# Side-chain replacements in a nanobody against a DUF6894 protein

The target is a DUF6894 domain-containing protein from Alphaproteobacteria.

Target sequence: MPYYSFDLVVGEEFKNQGGIILEDIEVASDRADQLACELSQVKPELQQRGCAVRVTDRDQNEVYRTPLDPVPAWQR

Starting nanobody, numbered sequentially along the chain: QVQLQESGGGLVQAGGSLRLSCAASERSSSIRKMGWFRQAPGREREFLAQILLRSGFAYYAESVKDRTTISRDNAKNTVYLEMNNLNADDTGIYFCAAEERLSYRTNERKYYWGQGTQVTVSS

Computed backbone of the complex, before any changes:
Amino acid sequence: MPYYSFDLVVGEEFKNQGGIILEDIEVASDRADQLACELSQVKPELQQRGCAVRVTDRDQNEVYRTPLDPVPAWQR
Amino acid sequence: QVQLQESGGGLVQAGGSLRLSCAASERSSSIRKMGWFRQAPGREREFLAQILLRSGFAYYAESVKDRTTISRDNAKNTVYLEMNNLNADDTGIYFCAAEERLSYRTNERKYYWGQGTQVTVSS
Repeated sequence: MPYYSFDLVVGEEFKNQGGIILEDIEVASDRADQLACELSQVKPELQQRGCAVRVTDRDQNEVYRTPLDPVPAWQR
Repeated sequence: QVQLQESGGGLVQAGGSLRLSCAASERSSSIRKMGWFRQAPGREREFLAQILLRSGFAYYAESVKDRTTISRDNAKNTVYLEMNNLNADDTGIYFCAAEERLSYRTNERKYYWGQGTQVTVSS
């Protein structure tokens, strides 16, 4: 099963949040969305700064990214 | 493609509760999350809640999270919204929405919206 790593993105900096083996990118994407929402609830200032959670694979390729605030994507 | 149909709206007394349903027209395997919005006259559509269909993880707008519950029944392709302690400010059209992931590599997404169901809160 693939390995995925999760970073908090602050401007141009990446702050590792850990990694885990997950079934596929759909599961990893859900985990990233959940983490983003949890972070936005605990630290609203990160949401206001346009922070995101990114997912990288074993080769360190970015395979998914989600902003801490999910609402604007719905309203485009 | 996917069609969303809300139900359960109508007239509710202040202090009461609403329970809305949203049925998707087909299996939602490519639909990864669904959500609820509402719109009062003269205002922009307001986010209320979303739910990740695989995990059931829910996220709520801060203004309503203390009295709102979103849930899903994947076997019925249906999501639900419950909201308690209603007041006049909750009057509006409630919309169901869904996000389909077209490509995770390019992060392409498609959004579907229901027609909406009217909820009117009376004193």

The structures here are computed, and every outcome reflects a predicted interface rather than a measured affinity.

## Arg32→Lys + Ser55→Thr

The nanobody's Arg32, in CDR1, forms salt bridges with target Asp30 and Asp33 and hydrogen-bonds to the target's Ser29 backbone. Its Ser55, in CDR2, makes no lasting contact.

This variant is predicted to stabilize the complex and becomes the best design so far. Lys32 keeps both salt bridges and a bond to that serine while packing against Asp33, and Thr55 reaches Asp30. The gain may come from extra packing with no loss of charge pairing.

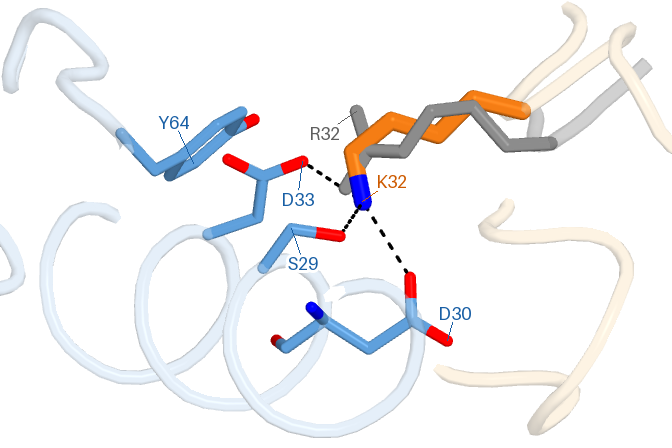
Arg32→Lys beside target Ser29, Asp30, Asp33 and Tyr64, with the old side chain gray, the new one orange and target residues blue. In every panel, a dashed line is a polar contact in that particular model; a bond that most other predictions lack is treated as absent in the text.

## Arg109→Lys + Tyr111→Asp

In CDR3, Arg109 hydrogen-bonds to target Tyr64 and the Arg65 backbone, while Tyr111 lies against target Ala73 and Trp74.

The pair ranks worse and is set aside. Lys109 finds no stable partner, and Asp111 only grazes target Val71. A small carboxylate is probably a poor substitute for a ring beside tryptophan.

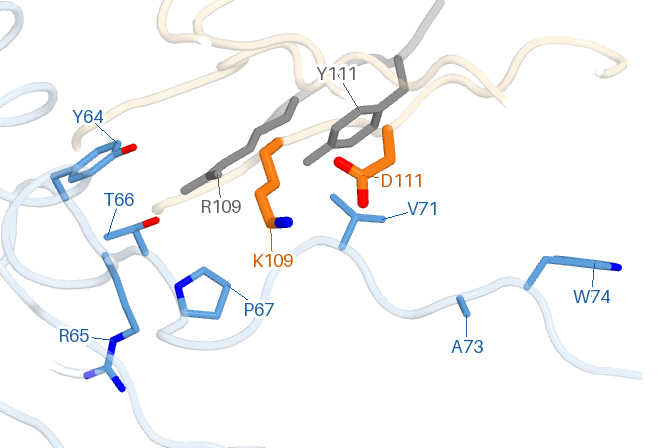
Tyr111→Asp and Arg109→Lys near target Tyr64, Arg65, Val71, Ala73 and Trp74.

## Thr55→Pro + Tyr104→Ile

Thr55 touches target Asp30, and CDR3's Tyr104 covers target Ile25, Glu26, Ser29 and Tyr64.

By the model, binding becomes less likely, so neither replacement stays. Pro55 contacts Gln34 instead, Ile104 misses Ser29, and the nanobody's Lys32 loses its bonds to target Ser29 and Asp33. Either replacement could be disturbing the network around that lysine.

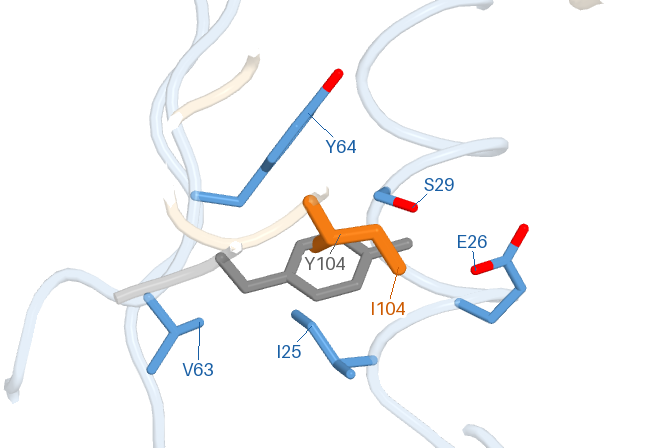
Tyr104→Ile among target Ile25, Glu26, Ser29, Val63 and Tyr64.

## Leu52→Phe + Arg101→Ile + Asn107→Gln

CDR2's Leu52 rests on target Asp30 and Asp33. In CDR3, Arg101 packs against and hydrogen-bonds to target Tyr64, and Asn107 bonds to the target's Arg65 backbone.

The variant ranks better, and all three replacements enter the best design so far. Phe52 spans Asp33 and Cys37, while Ile101 hardly reaches Tyr64. Gln107 keeps the backbone bond, adds a hydrogen bond to Glu62 and lies along Glu62, Val63 and Tyr64. Its extra methylene plausibly supplies that reach, though the credit cannot be divided among the three.

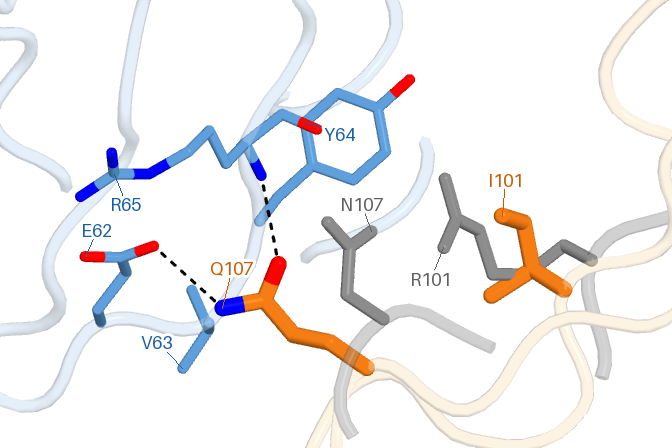
Asn107→Gln and Arg101→Ile beside target Glu62, Val63, Tyr64 and Arg65.

## Phe52→Gly + Gln107→Gly

Phe52 sits on the target's helix at Asp33 and Cys37, and Gln107 follows the target from Glu62 to Arg65.

The change is predicted to destabilize the complex greatly and is dropped. Gly52 merely brushes Asp30, and Gly107 has no consistent contact. Removing these side chains probably weakens two separate anchors and leaves both loops more flexible.

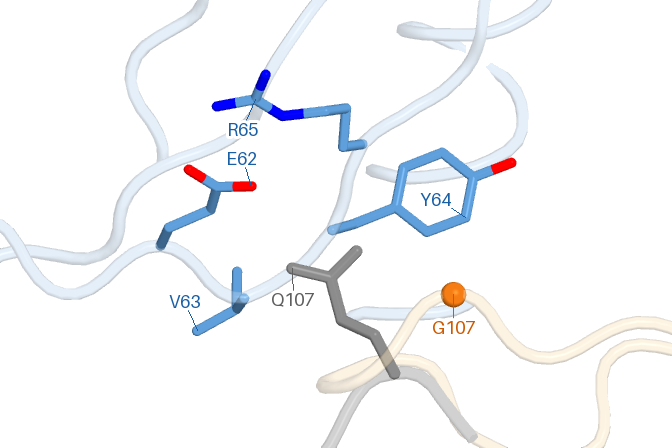
Gln107→Gly beside target Glu62, Val63, Tyr64 and Arg65.

## Lys32→Arg + Arg109→Tyr

Lys32 bridges target Asp30 and Asp33 and contacts target Ser29 and Tyr64. Arg109 bonds to the target's Arg65 backbone.

This combination ranks worse and is not kept. Arg32 retains both salt bridges, and Tyr109 bonds to Tyr64 instead. Elsewhere, the nanobody's Phe47 leaves target Trp74 and its Gln50 leaves target Pro70, so the cost may lie in how the whole binder sits.

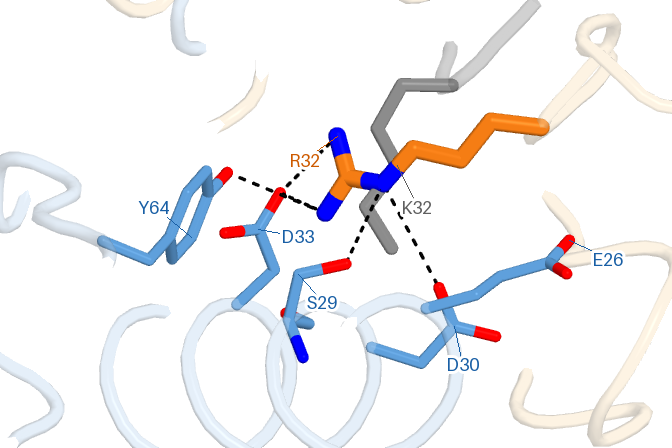
Lys32→Arg among target Glu26, Ser29, Asp30, Asp33 and Tyr64.

## Phe57→Gly + Arg109→Leu

CDR2's Phe57 lies against target Gln34 and Cys37, and Arg109 has its bond to the target's Arg65 backbone.

The ranking is essentially unchanged, and the best design so far stands. Gly57 scarcely meets Cys37, and Leu109 makes no persistent contact. Neither original side chain appears essential: a visible contact need not contribute much.

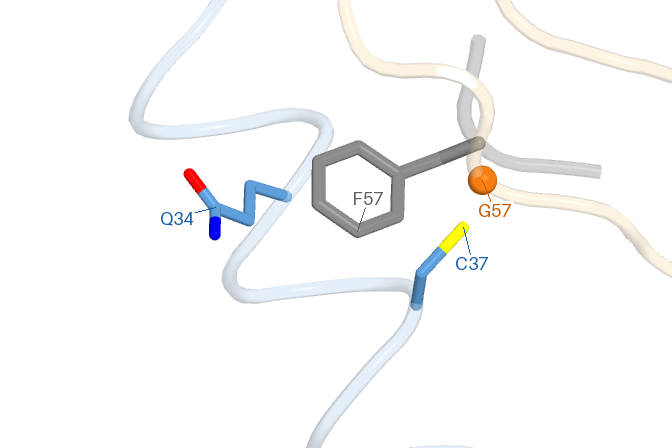
Phe57→Gly next to target Gln34 and Cys37.

## Lys32→Thr + Lys33→Ser + Glu99→Ile

Lys32 pairs with target Asp30 and Asp33, while the nanobody's Lys33 and Glu99 both flank target Trp74.

The variant is far less likely to bind, by the model, and is discarded. Ile99 still packs against Trp74, but Ser33 hardly does, and Thr32 holds nothing steadily. Losing the positive charge that faces the aspartates is a likely cause, though it is not tested alone.

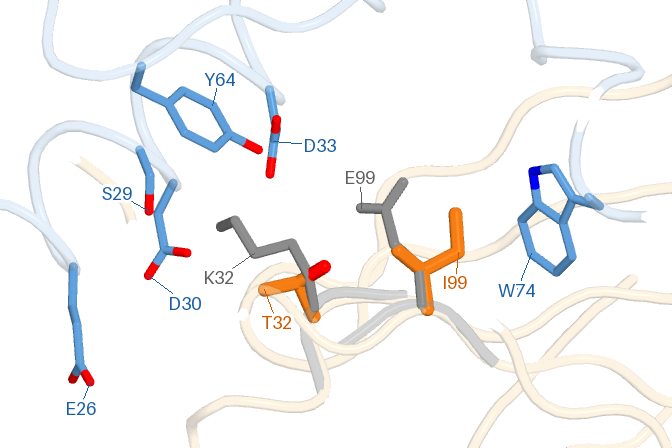
Lys32→Thr and Glu99→Ile with target Ser29, Asp30, Asp33, Tyr64 and Trp74.

## Lys32→Arg + Thr55→Ser + Gln107→Gly

Lys32 and Thr55 both meet target Asp30, with the lysine also bridging to Asp33. Gln107 bonds to target Glu62 and Arg65.

A large destabilization is predicted, and nothing is carried forward. Arg32 preserves the salt bridges, but Ser55 only skims Asp30 and Gly107 loses hold of the target. Both variants with Gly107 fare much worse, which casts suspicion on that replacement.

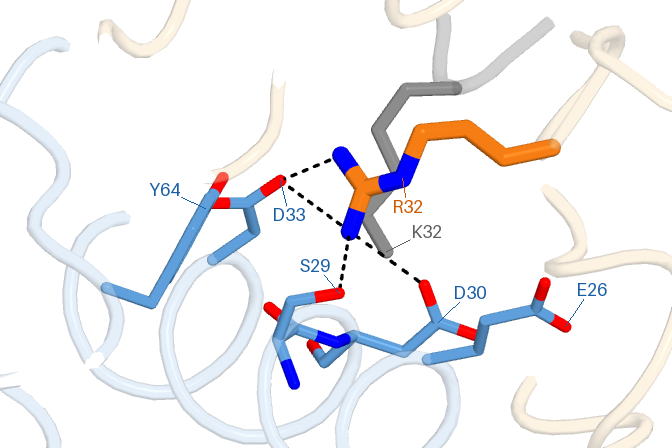
Lys32→Arg near target Glu26, Ser29, Asp30, Asp33 and Tyr64.

## Lys32→Arg + Gln107→Asn

Lys32 contacts target Ser29, Tyr64 and the two aspartates, while Gln107 runs from target Glu62 to Arg65.

Restoring these two starting residues ranks far worse, so lysine and glutamine remain. The binder shifts on the target. Arg32 keeps its salt bridges, but Asn107 retains only the Arg65 backbone bond. Arg32 with Gln107 intact suffered less in the Tyr109 variant, suggesting that glutamine's length matters.

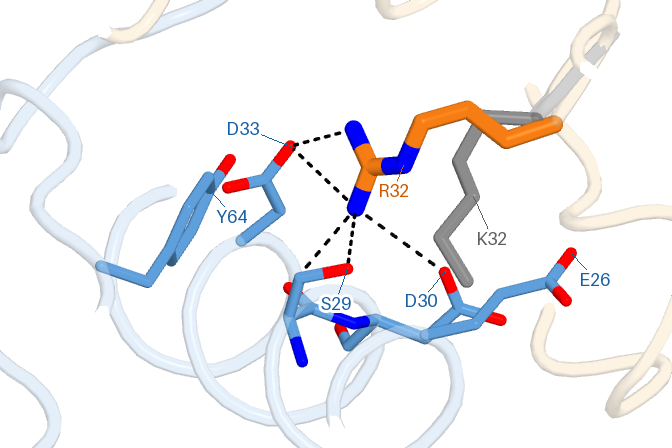
Lys32→Arg, with the old binder laid onto the new pose, near target Glu26, Ser29, Asp30, Asp33 and Tyr64.

## Tyr59→Asp + Tyr111→Ser

CDR2's Tyr59 hydrogen-bonds to target Gln47 and packs against both it and Pro70. Tyr111 leans on target Trp74.

The model makes this variant less likely to bind, and both tyrosines stay. Asp59 just grazes Cys37, while Ser111 bonds to the target's Gln75 backbone. That bond apparently cannot repay the lost aromatic packing.

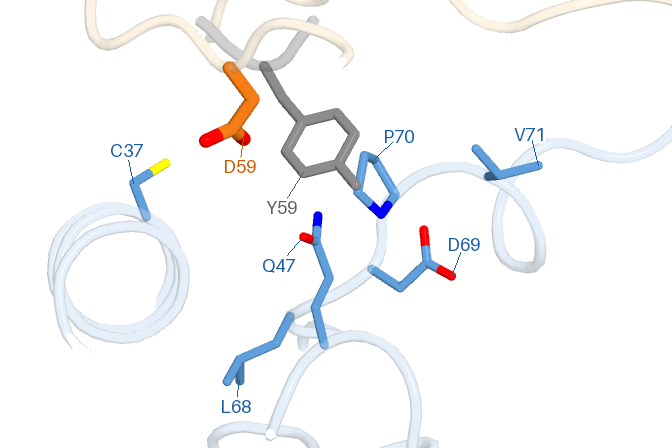
Tyr59→Asp near target Cys37, Gln47 and Pro70.

## Thr55→Ile + Phe57→Met

Thr55 contacts target Asp30, and Phe57 covers target Gln34 and Cys37.

Together the replacements are predicted to stabilize the complex, giving a new best design so far. Ile55 extends across Asp30, Asp33 and Gln34, while Met57 keeps the ring's partners. Since position 57 tolerated even glycine, isoleucine's wider coverage is the likelier explanation. Polar helix residues still offer carbon atoms to pack against.

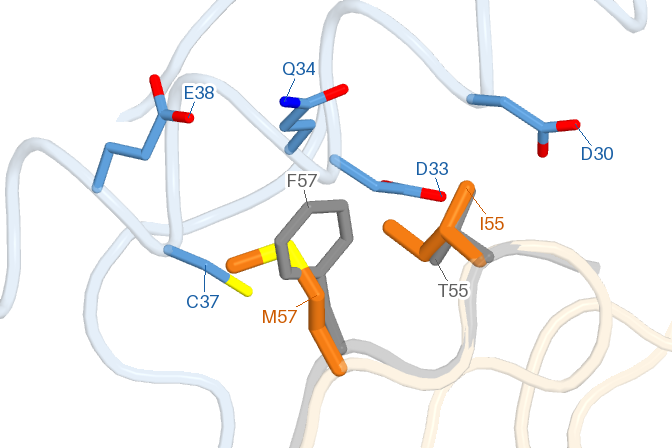
Phe57→Met and Thr55→Ile along target Asp30, Asp33, Gln34, Cys37 and Glu38.

## Lys33→Gln + Phe52→Trp

The nanobody's Lys33 lies against target Trp74, and its Phe52 against target Asp33 and Cys37.

The result ranks worse and is not adopted. Both new side chains keep the same partners, although the nanobody's Phe47 loses Trp74. The contacts offer no clear explanation.

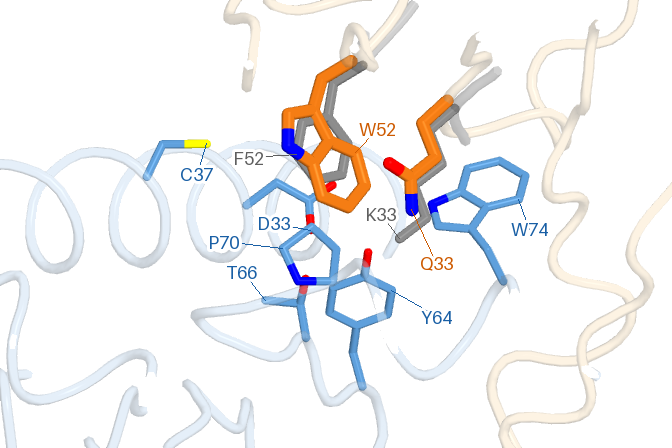
Phe52→Trp and Lys33→Gln with target Asp33, Cys37 and Trp74.

## Ile55→Met + Tyr104→His

Ile55 spans target Asp30, Asp33 and Gln34. Tyr104 packs against target Ile25, Glu26, Ser29 and Tyr64, and hydrogen-bonds to that serine.

Binding is much less likely by the model, so both replacements are dropped. Met55 touches only Asp30. His104 keeps the hydrogen bond but packs against just Ile25 and Tyr64. Branched isoleucine and the larger tyrosine ring probably fill these surfaces better.

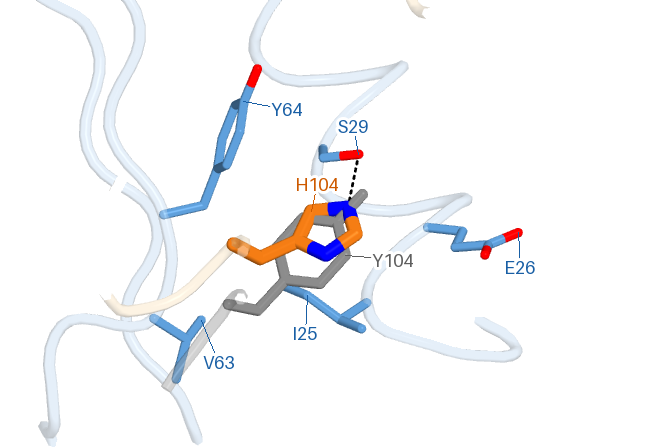
Tyr104→His among target Ile25, Glu26, Ser29, Val63 and Tyr64.

## Phe52→Asn + Arg54→His

Phe52 covers target Asp33 and Cys37, and nearby Arg54 forms a salt bridge with target Asp30.

This pair is predicted to destabilize the complex and is left out. Asn52 hydrogen-bonds to both aspartates and His54 to Asp30, but the arginine's salt bridge is gone and the nanobody's Ile55 loses Asp33 and Gln34. The new bonds must compete with water and may not offset those losses.

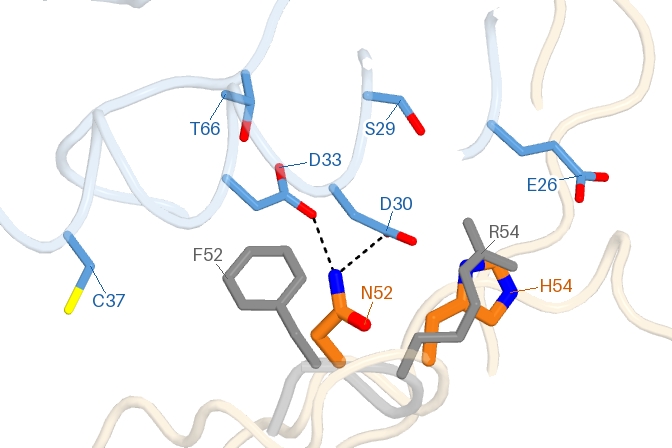
Arg54→His and Phe52→Asn near target Asp30, Asp33 and Cys37.

## Ser29→Asn + Phe52→Asn + Tyr111→Glu

The nanobody's own Ser29 lightly touches target Glu26. Phe52 rests on target Asp33 and Cys37, and Tyr111 on target Trp74.

The variant ranks worse, leaving the best design so far in place. Asn29 remains marginal, and Glu111 still meets Trp74. Asn52 again bonds to the aspartates while Ile55 loses packing, which suggests that Phe52 helps seat its neighbor.

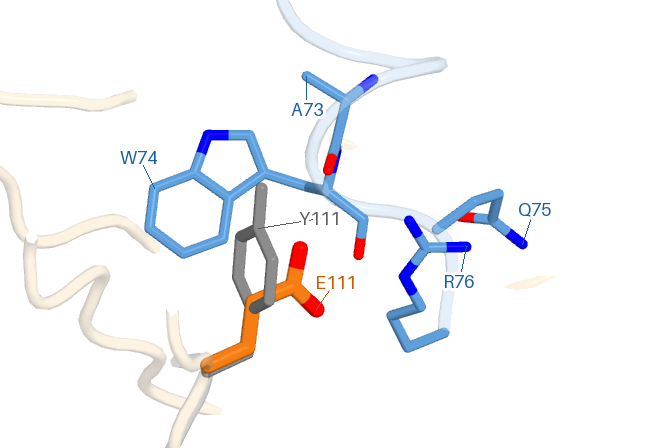
Tyr111→Glu beside target Ala73, Trp74, Gln75 and Arg76.

## The final design and what the target asks for

The best design overall carries Arg32→Lys + Leu52→Phe + Ser55→Ile + Phe57→Met + Arg101→Ile + Asn107→Gln. It ranks far better than the start, with a confidently predicted interface.

Final sequence: QVQLQESGGGLVQAGGSLRLSCAASERSSSIKKMGWFRQAPGREREFLAQIFLRIGMAYYAESVKDRTTISRDNAKNTVYLEMNNLNADDTGIYFCAAEEILSYRTQERKYYWGQGTQVTVSS

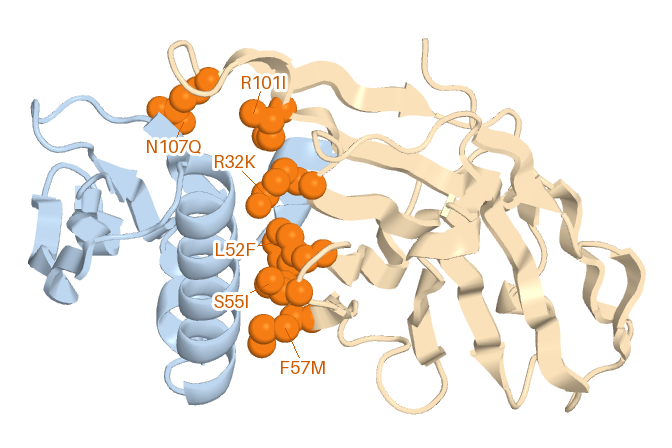
The final complex, with the target pale blue, the binder pale orange and side chains that differ from the start as orange spheres.

At the target's acidic helix, the predictions favor positive charge with close packing: Lys32 and Arg54 from the binder for the salt bridges, and Phe52 and Ile55 to cover the surface. They favor Tyr104 across target Ile25, Glu26, Ser29 and Tyr64, and the long amide of Gln107 along target Glu62 to Arg65. Near target Pro70 and Trp74, they favor keeping the binder's Tyr59 and Tyr111. Binder positions 57 and 109 appear more forgiving.

Because replacements were made in groups, these preferences are inferences. The predictions argue against removing the charge at binder position 32, shortening position 107, or trading the rings at 52, 59, 104 and 111 for smaller side chains, even ones that make new hydrogen bonds.